The target is subunit alpha of acetate–CoA ligase [ADP-forming] II, possibly a single domain of it. Its binding site is formed by loops and short stretches of helix, and mixes charged side chains with hydrophobic patches.

Target sequence: MSIETILNYKNIAVVGISDNPERPSYDVAGFLEEHGYNIIPVNPSLAEWKGKKSYPDLKSIPVKVDVVDIFRRPEAVPPIVDEAIAIKAKAVWMQLGIVNEEAAAKAMATGIEVVMDKCMKIEYNRLKR

Starting minibinder, 73 residues: GERLYTLEEVWYLAEADFDTDDPEDAEIALEAIRAVKRLKREARRRGRPRRVLSERQVRALMERARRAVEARR

Backbone model:
């Protein structure tokens, strides 16, 4: 139910995005971009992603962020969620295989919608009519 | 029942299991990704393009990737 609402947002910050086409984060971000989403790359180790500036953290992003899409292992999620709360993101999405219940509860307590353990590309394709 | 994953899902899990900024983890993730690609080619060749893996089989695949990278050091 909330997944459909989240997939209607346009401004997606992709945390942990890779510039290697063999990596899932590259594939998912590219898919979303091709389907009308505005991808904001976030990775301190990356200067650019497909010609778009990569930001070192969420707080440095100069535009509105709707969804924080996380490609980091579970123990790295809490500080990302703290930043998502600080910038007042509308949703936090932990990609397939990533679960952090405590971070999810913290985000939800502030009114942020949370999805865990799902892939935005896979869910987009499942829900498309 | 045990959770089942499509080979596409297993590909996406490989990144989630490893921190992409750590060079050793990145190497293990790429090893796992390439193993999944081999499984996809084999499944297609055998007429089973929708092959699934159990959670146990996924963990075994990831562990084999880790061991393969460690063995090269």
């Amino acid at each position: 139910m909330s997944i459909e609402t989240i997939l209607n947002y346009k401004n997606i910050a992709v945390v942990g995005i890779s510039d290697n086409p063999e990596r899932p984060s590259y594939d998912v971000a590219g898919f979303l971009e091709e389907h009308g989403y505005n991808i904001i790359p976030v990775n301190p180790s990356l200067a650019e992603w497909k010609g778009k500036k990569s930001y070192p953290d969420l707080k440095s992003i100069p535009v509105k962020v709707d969804v924080v899409d996380i490609f980091r292992r579970p123990e790295a999620v809490p500080p990302i969620v703290d930043e998502a709360i600080a910038i007042k993101a509308k949703a936090v999405w932990m990609q397939l295989g990533i679960v952090n219940e405590e971070a999810a509860a913290k985000a939800m307590a502030t009114g942020i919608e949370v999805v865990m353990d799902k892939c935005m590309k896979i869910e987009y394709n499942r829900l498309k009519r | 029942g045990e959770r089942l994953y499509t080979l596409e899902e297993v590909w996406y899990l490989a990144e989630a299991d490893f921190d992409t900024d750590d060079p050793e983890d990145a190497e293990i993730a790429l090893e796992a990704i390439r193993a999944v690609k081999r499984l996809k080619r084999e499944a297609r060749r055998r007429g089973r393009p929708r092959r699934v893996l159990s959670e146990r089989q996924v963990r075994a695949l990831m562990e084999r990737a880790r061991r393969a990278v460690e063995a090269r050091r």

All structures and binding effects described here were predicted by computation, and none was measured in a laboratory. Each step changed the binder and was compared with the parent sequence, meaning the best design up to that point.

## Step 1: position 3

Changing arginine 3 to histidine was predicted to be strongly deleterious. In the parent sequence, this loop residue formed a salt bridge with target Asp117, which the shorter, mostly uncharged histidine probably could not replace. The variant could not be placed reliably on the target.

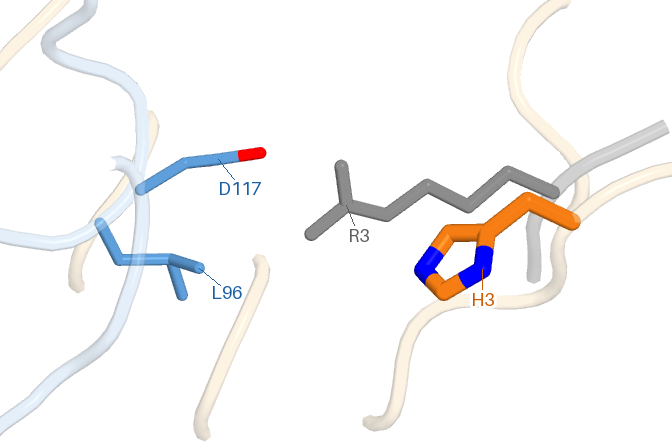
Arginine 3 to histidine near target Leu96 and Asp117, with the old side chain gray, the new one orange and target residues blue. The close-ups each come from a single predicted structure, whose polar contacts are dashed; the description keeps to bonds found in a majority of the models.

## Step 2: positions 9, 11 and 20

Glutamate 9 to leucine, tryptophan 11 to asparagine and threonine 20 to tryptophan gave a large predicted loss. In the binder's first helix, Glu9 had rested against target Leu96, and Trp11 against target Pro24 and Asp27. Binder Thr20, in the following loop, had touched target Arg23. No dependable complex emerged, and the three effects could not be separated.

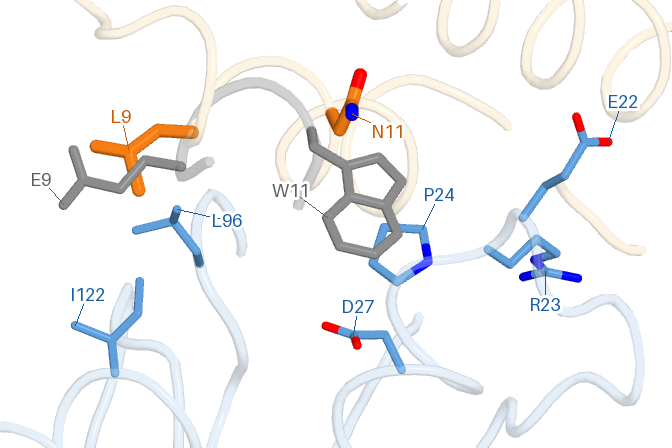
Tryptophan 11 to asparagine and glutamate 9 to leucine, with target Glu22, Pro24, Asp27 and Leu96.

## Step 3: position 12

A large predicted loss followed from tyrosine 12 to alanine. This first-helix tyrosine had nestled among target Pro24, Val28, Cys119 and Ile122 while hydrogen bonding to target Asp27 and Lys121. Alanine has neither the ring nor the hydroxyl, which probably explains why the binder's placement became uncertain.

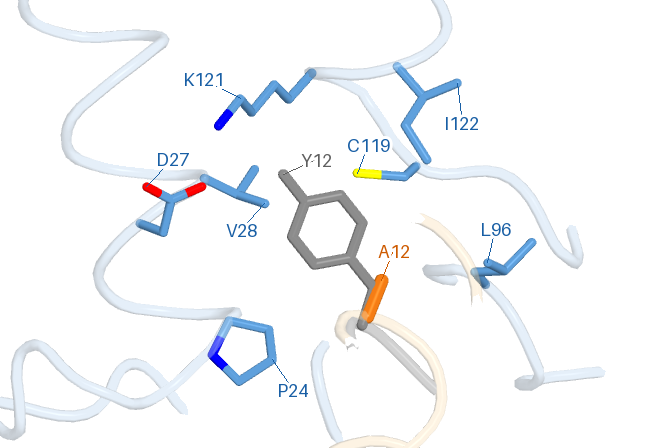
Tyrosine 12 to alanine among target Pro24, Asp27, Val28, Cys119, Lys121 and Ile122.

## Step 4: positions 3 and 37

Arginine 3 to lysine with lysine 37 to glycine was predicted to be deleterious. Binder Lys3 kept the salt bridge to target Asp117, whereas Gly37, in the binder's second helix, gave up the one to target Glu22. Glycine also tends to destabilize helices, making it the likelier cause, though it was not tested alone.

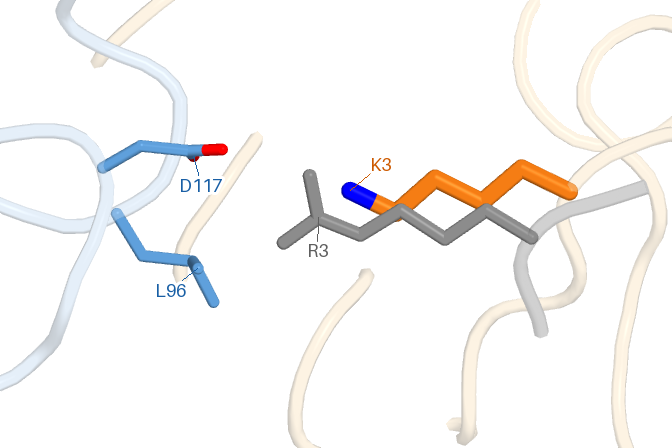
Arginine 3 to lysine beside target Leu96 and Asp117.

## Step 5: positions 11 and 19

Tryptophan 11 to tyrosine with aspartate 19 to proline was predicted to be beneficial, and both were carried forward. Binder Tyr11 preserved the ring packing and the hydrogen bond to the target backbone at Glu22, and added another at Arg23. In the binder's loop, Pro19 stayed against target Arg73 but lost the salt bridge to target Arg72, while the backbone of binder Phe18 gained a hydrogen bond to target Arg23. The new bonds or a stiffer loop may have helped, but neither change was isolated.

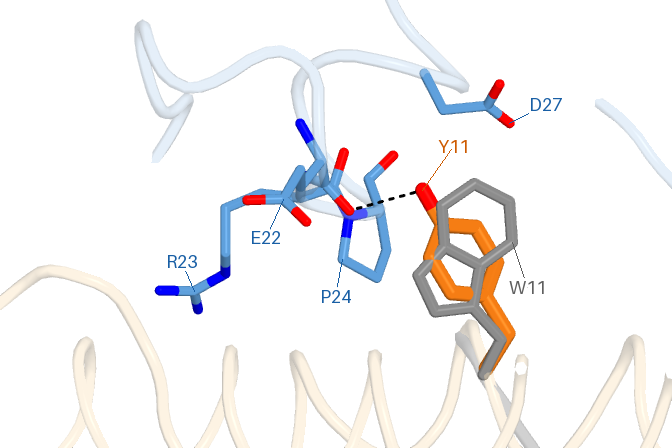
Tryptophan 11 to tyrosine with target Glu22, Arg23, Pro24 and Asp27.

## Step 6: positions 12, 15 and 34

Together, tyrosine 12 to methionine, glutamate 15 to arginine and arginine 34 to histidine produced a large predicted loss. Glu15, in the binder's first helix, had paired with target Arg23, and second-helix Arg34 with target Glu22. The variant had no trustworthy binding geometry. Placing a positive charge beside target Arg23 was one plausible cause, as were losing the tyrosine ring and the arginine's charge.

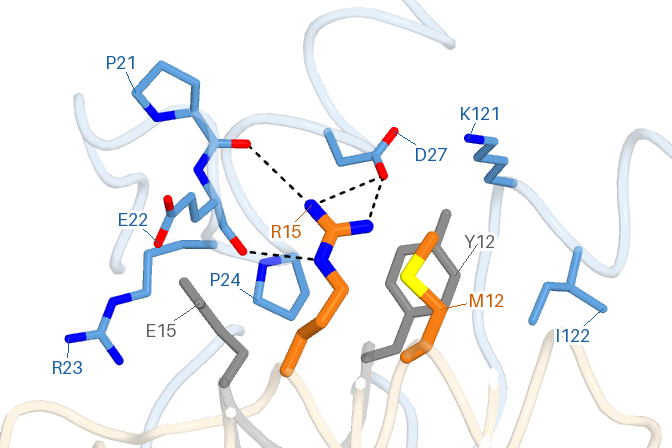
Tyrosine 12 to methionine and glutamate 15 to arginine near target Arg23, Pro24, Asp27 and Lys121.

## Step 7: positions 19, 20 and 34

Proline 19 to aspartate, threonine 20 to asparagine and arginine 34 to tyrosine were predicted to be neutral as a set, so the parent sequence stayed. Binder Asp19 formed salt bridges with target Arg72 and Arg73. However, binder Asn20 lacked the threonine's hydrogen bonds to target Asn43 and Arg72, and binder Tyr34 only grazed target Glu22. These effects may have cancelled out.

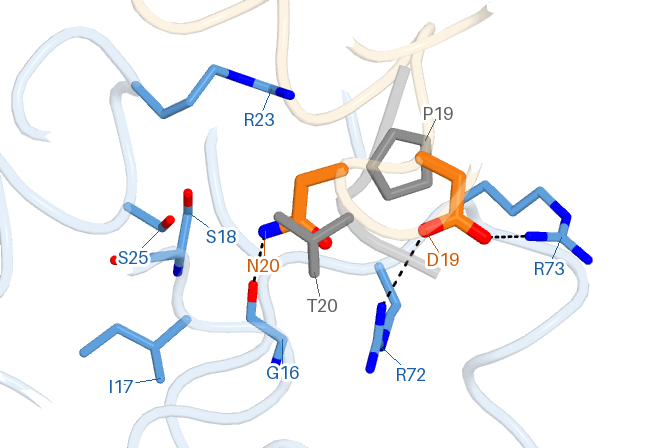
Threonine 20 to asparagine and proline 19 to aspartate with target Gly16, Ser18, Arg72 and Arg73.

## Step 8: position 19

On its own, proline 19 to glutamate gave a predicted gain and entered the parent sequence. The glutamate formed salt bridges with target Arg72 and Arg73 and hydrogen bonded to the latter's backbone. A flexible acid appeared to suit this basic pair, even though binder Asp25 lost its own bridge to target Arg73.

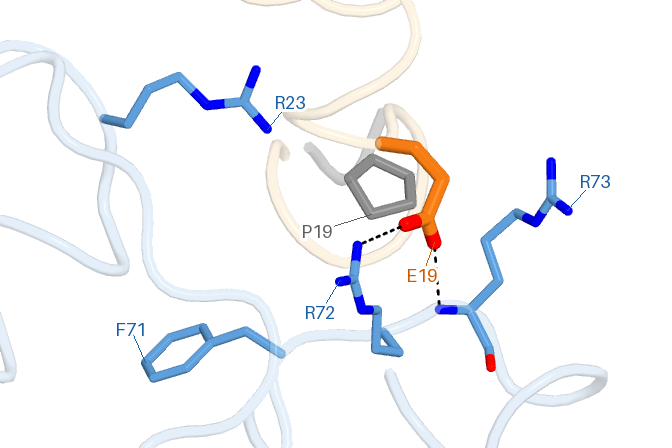
Proline 19 to glutamate beside target Phe71, Arg72 and Arg73.

## Step 9: positions 3, 12 and 15

Combining arginine 3 to glutamine, tyrosine 12 to methionine and glutamate 15 to phenylalanine was predicted to be strongly deleterious. This removed the charged partners of target Asp117 and Arg23 along with the tyrosine ring. Any of these could have contributed, and the complex was too uncertain to interpret.

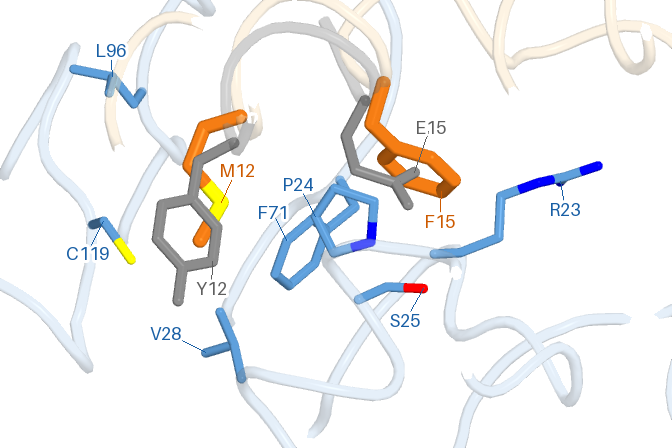
Tyrosine 12 to methionine and glutamate 15 to phenylalanine with target Arg23, Pro24, Ser25 and Phe71.

## Step 10: position 15

Glutamate 15 to glutamine caused a large predicted loss. The glutamine still lay against target Pro24, Ser25 and Phe71, but the salt bridge to target Arg23 became a hydrogen bond, and the hydrogen bonds to target Ser25 disappeared. Because the two side chains are nearly the same shape, the result pointed to the charged carboxylate as the important feature.

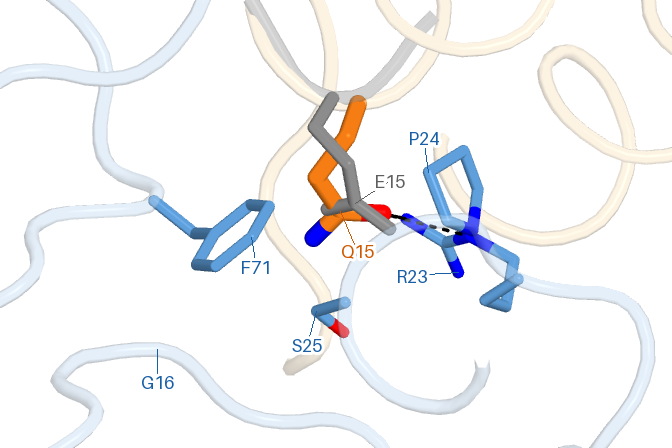
Glutamate 15 to glutamine among target Arg23, Pro24, Ser25 and Phe71.

## Step 11: position 20

Threonine 20 to serine was predicted to be deleterious. The serine remained against target Ser18, but its hydrogen bond moved from that residue to the backbone of target Gly16. This exchange did not clearly explain the loss; threonine's extra methyl group may have steadied the loop.

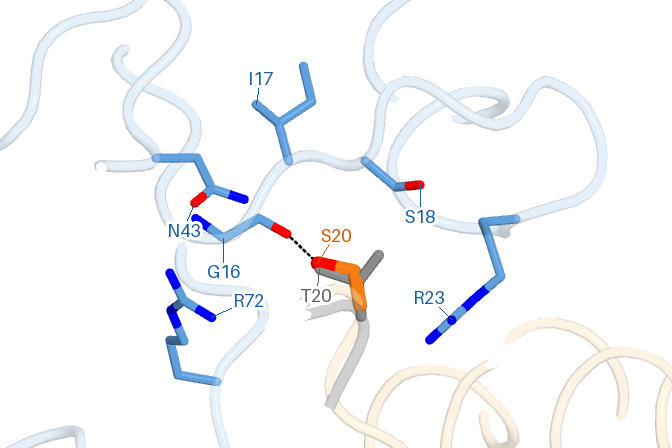
Threonine 20 to serine near target Gly16, Ser18, Asn43 and Arg72.

## Step 12: positions 12, 15 and 21

Tyrosine 12 to isoleucine, glutamate 15 to tyrosine and aspartate 21 to alanine led to a large predicted loss. Asp21, in the binder's loop, had hydrogen bonded to target Asn43 and paired with target Arg72. No credible bound arrangement was found, and the changes at positions 12 and 15, both already sensitive, obscured the alanine's effect.

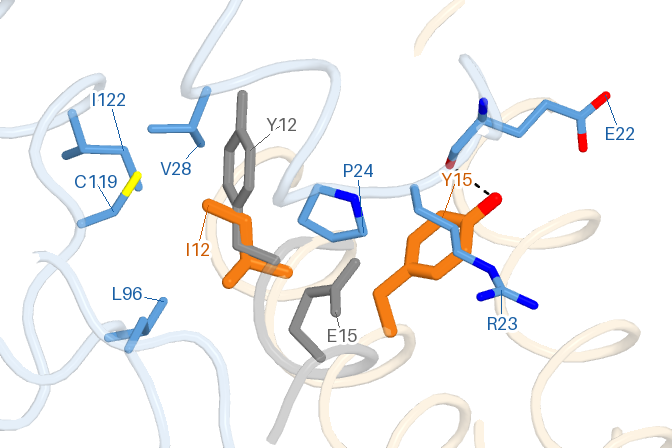
Tyrosine 12 to isoleucine and glutamate 15 to tyrosine with target Arg23, Pro24, Val28 and Ile122.

## Step 13: positions 17, 19 and 26

Aspartate 17 to glutamate, glutamate 19 to proline and alanine 26 to aspartate yielded a predicted gain, and all three were kept. Asp26, in the binder's second helix, formed a salt bridge with target Arg23, which alanine had scarcely reached. First-helix Glu17 only brushed target Arg73. Binder Pro19 gave up the glutamate's salt bridges, but binder Thr20 regained hydrogen bonds to target Gly16, Asn43 and Arg72. Since glutamate had outperformed proline in step 8, the new bridge was a plausible source of the gain, though no variant isolated it.

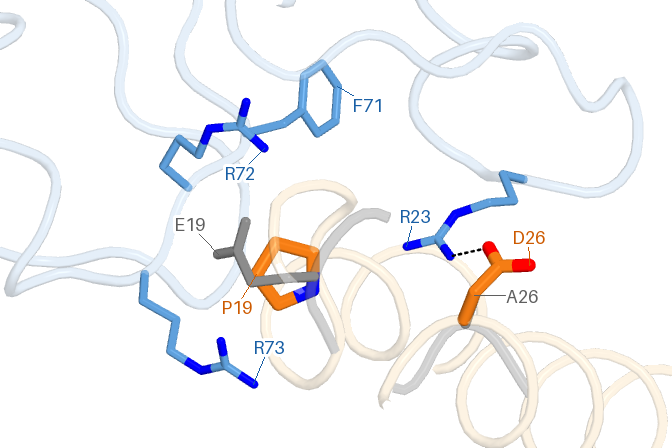
Glutamate 19 to proline and alanine 26 to aspartate with target Arg23, Arg72 and Arg73.

## Step 14: positions 12 and 33

Tyrosine 12 to histidine with isoleucine 33 to methionine was predicted to be strongly deleterious. In the binder's second helix, Met33 kept the isoleucine's contacts with target Arg23 and Pro24. Binder His12 touched target Pro24, Leu96 and Cys119, but lost target Val28 and Ile122 and the hydrogen bonds to Asp27 and Lys121. The smaller ring therefore seemed the likelier cause.

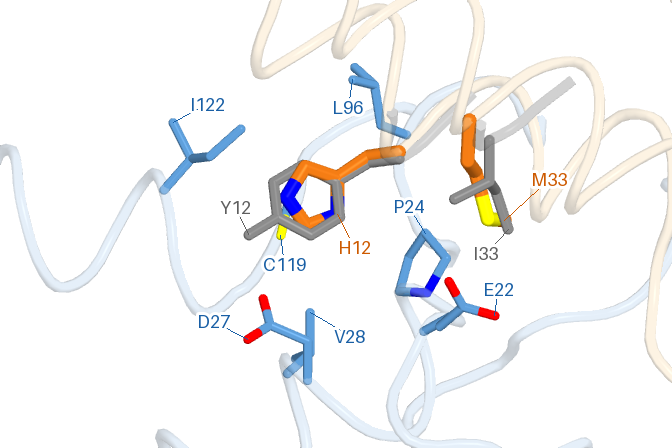
Tyrosine 12 to histidine and isoleucine 33 to methionine near target Pro24, Asp27, Val28 and Cys119.

## Step 15: positions 26 and 30

Aspartate 26 to tyrosine and leucine 30 to proline brought a large predicted loss. Binder Tyr26 lay against target Arg23 without pairing with its charge, and binder Pro30 lost the leucine's contact with target Glu22. Proline may also have distorted the second helix.

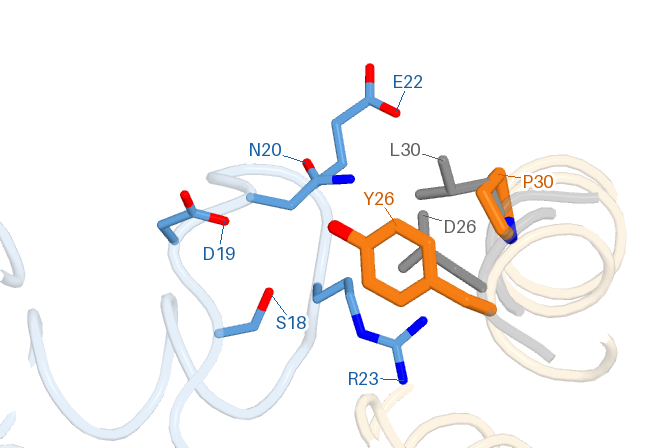
Aspartate 26 to tyrosine and leucine 30 to proline beside target Asn20, Glu22 and Arg23.

## Step 16: positions 11, 26 and 30

Tyrosine 11 to isoleucine, aspartate 26 to glutamate and leucine 30 to tyrosine were predicted to be strongly deleterious together. Binder Glu26 kept the bridge to target Arg23, while binder Tyr30 hardly met target Glu22. Binder Ile11 retained only the contact with target Pro24, and its neighbor Tyr12 lost its hydrogen bonds to target Asp27 and Lys121. Removing the ring at position 11 may thus have unseated the first helix, although the other changes could have contributed.

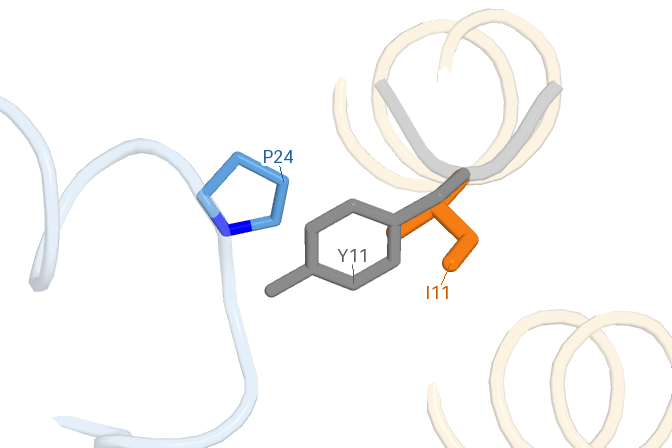
Tyrosine 11 to isoleucine at target Pro24, with the old binder laid onto the new pose.

## The final design

The best design came from step 13 and represented a large predicted gain over the start. Its net changes were tryptophan 11 to tyrosine, aspartate 17 to glutamate, aspartate 19 to proline and alanine 26 to aspartate.

Final sequence: GERLYTLEEVYYLAEAEFPTDDPEDDEIALEAIRAVKRLKREARRRGRPRRVLSERQVRALMERARRAVEARR

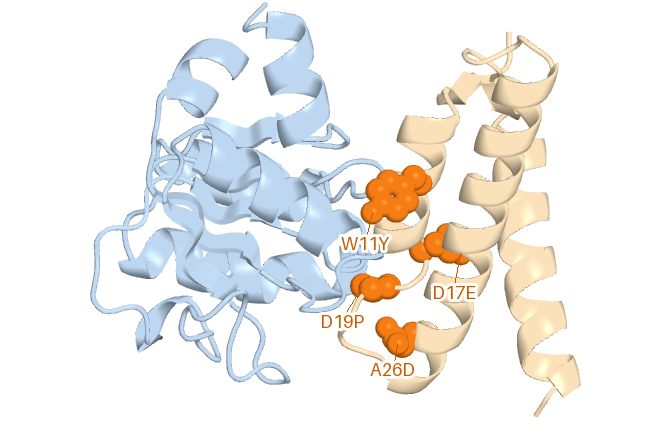
The whole final complex, with the target pale blue, the binder pale orange and side chains that differ from the start as orange spheres.

The predictions favored an interface built on the binder's first helix. Position 12 called for tyrosine, whose ring met the target's hydrophobic patch and whose hydroxyl could reach target Asp27 and Lys121. Position 15 called for glutamate facing target Arg23 and Ser25. An aromatic residue suited position 11, with tyrosine in the best design.

Around this core, the predictions favored complementary charges: a basic residue at binder position 3 for target Asp117, an acid at 26 for target Arg23, and probably lysine at 37 for target Glu22. In the binder's loop, threonine was preferred to serine at 20, while 19 accommodated proline or an acid. The predictions argued against replacing binder Tyr12 or Glu15, even with similar residues, and against removing the charge at position 3. Less directly, they also disfavored glycine or proline in the second helix.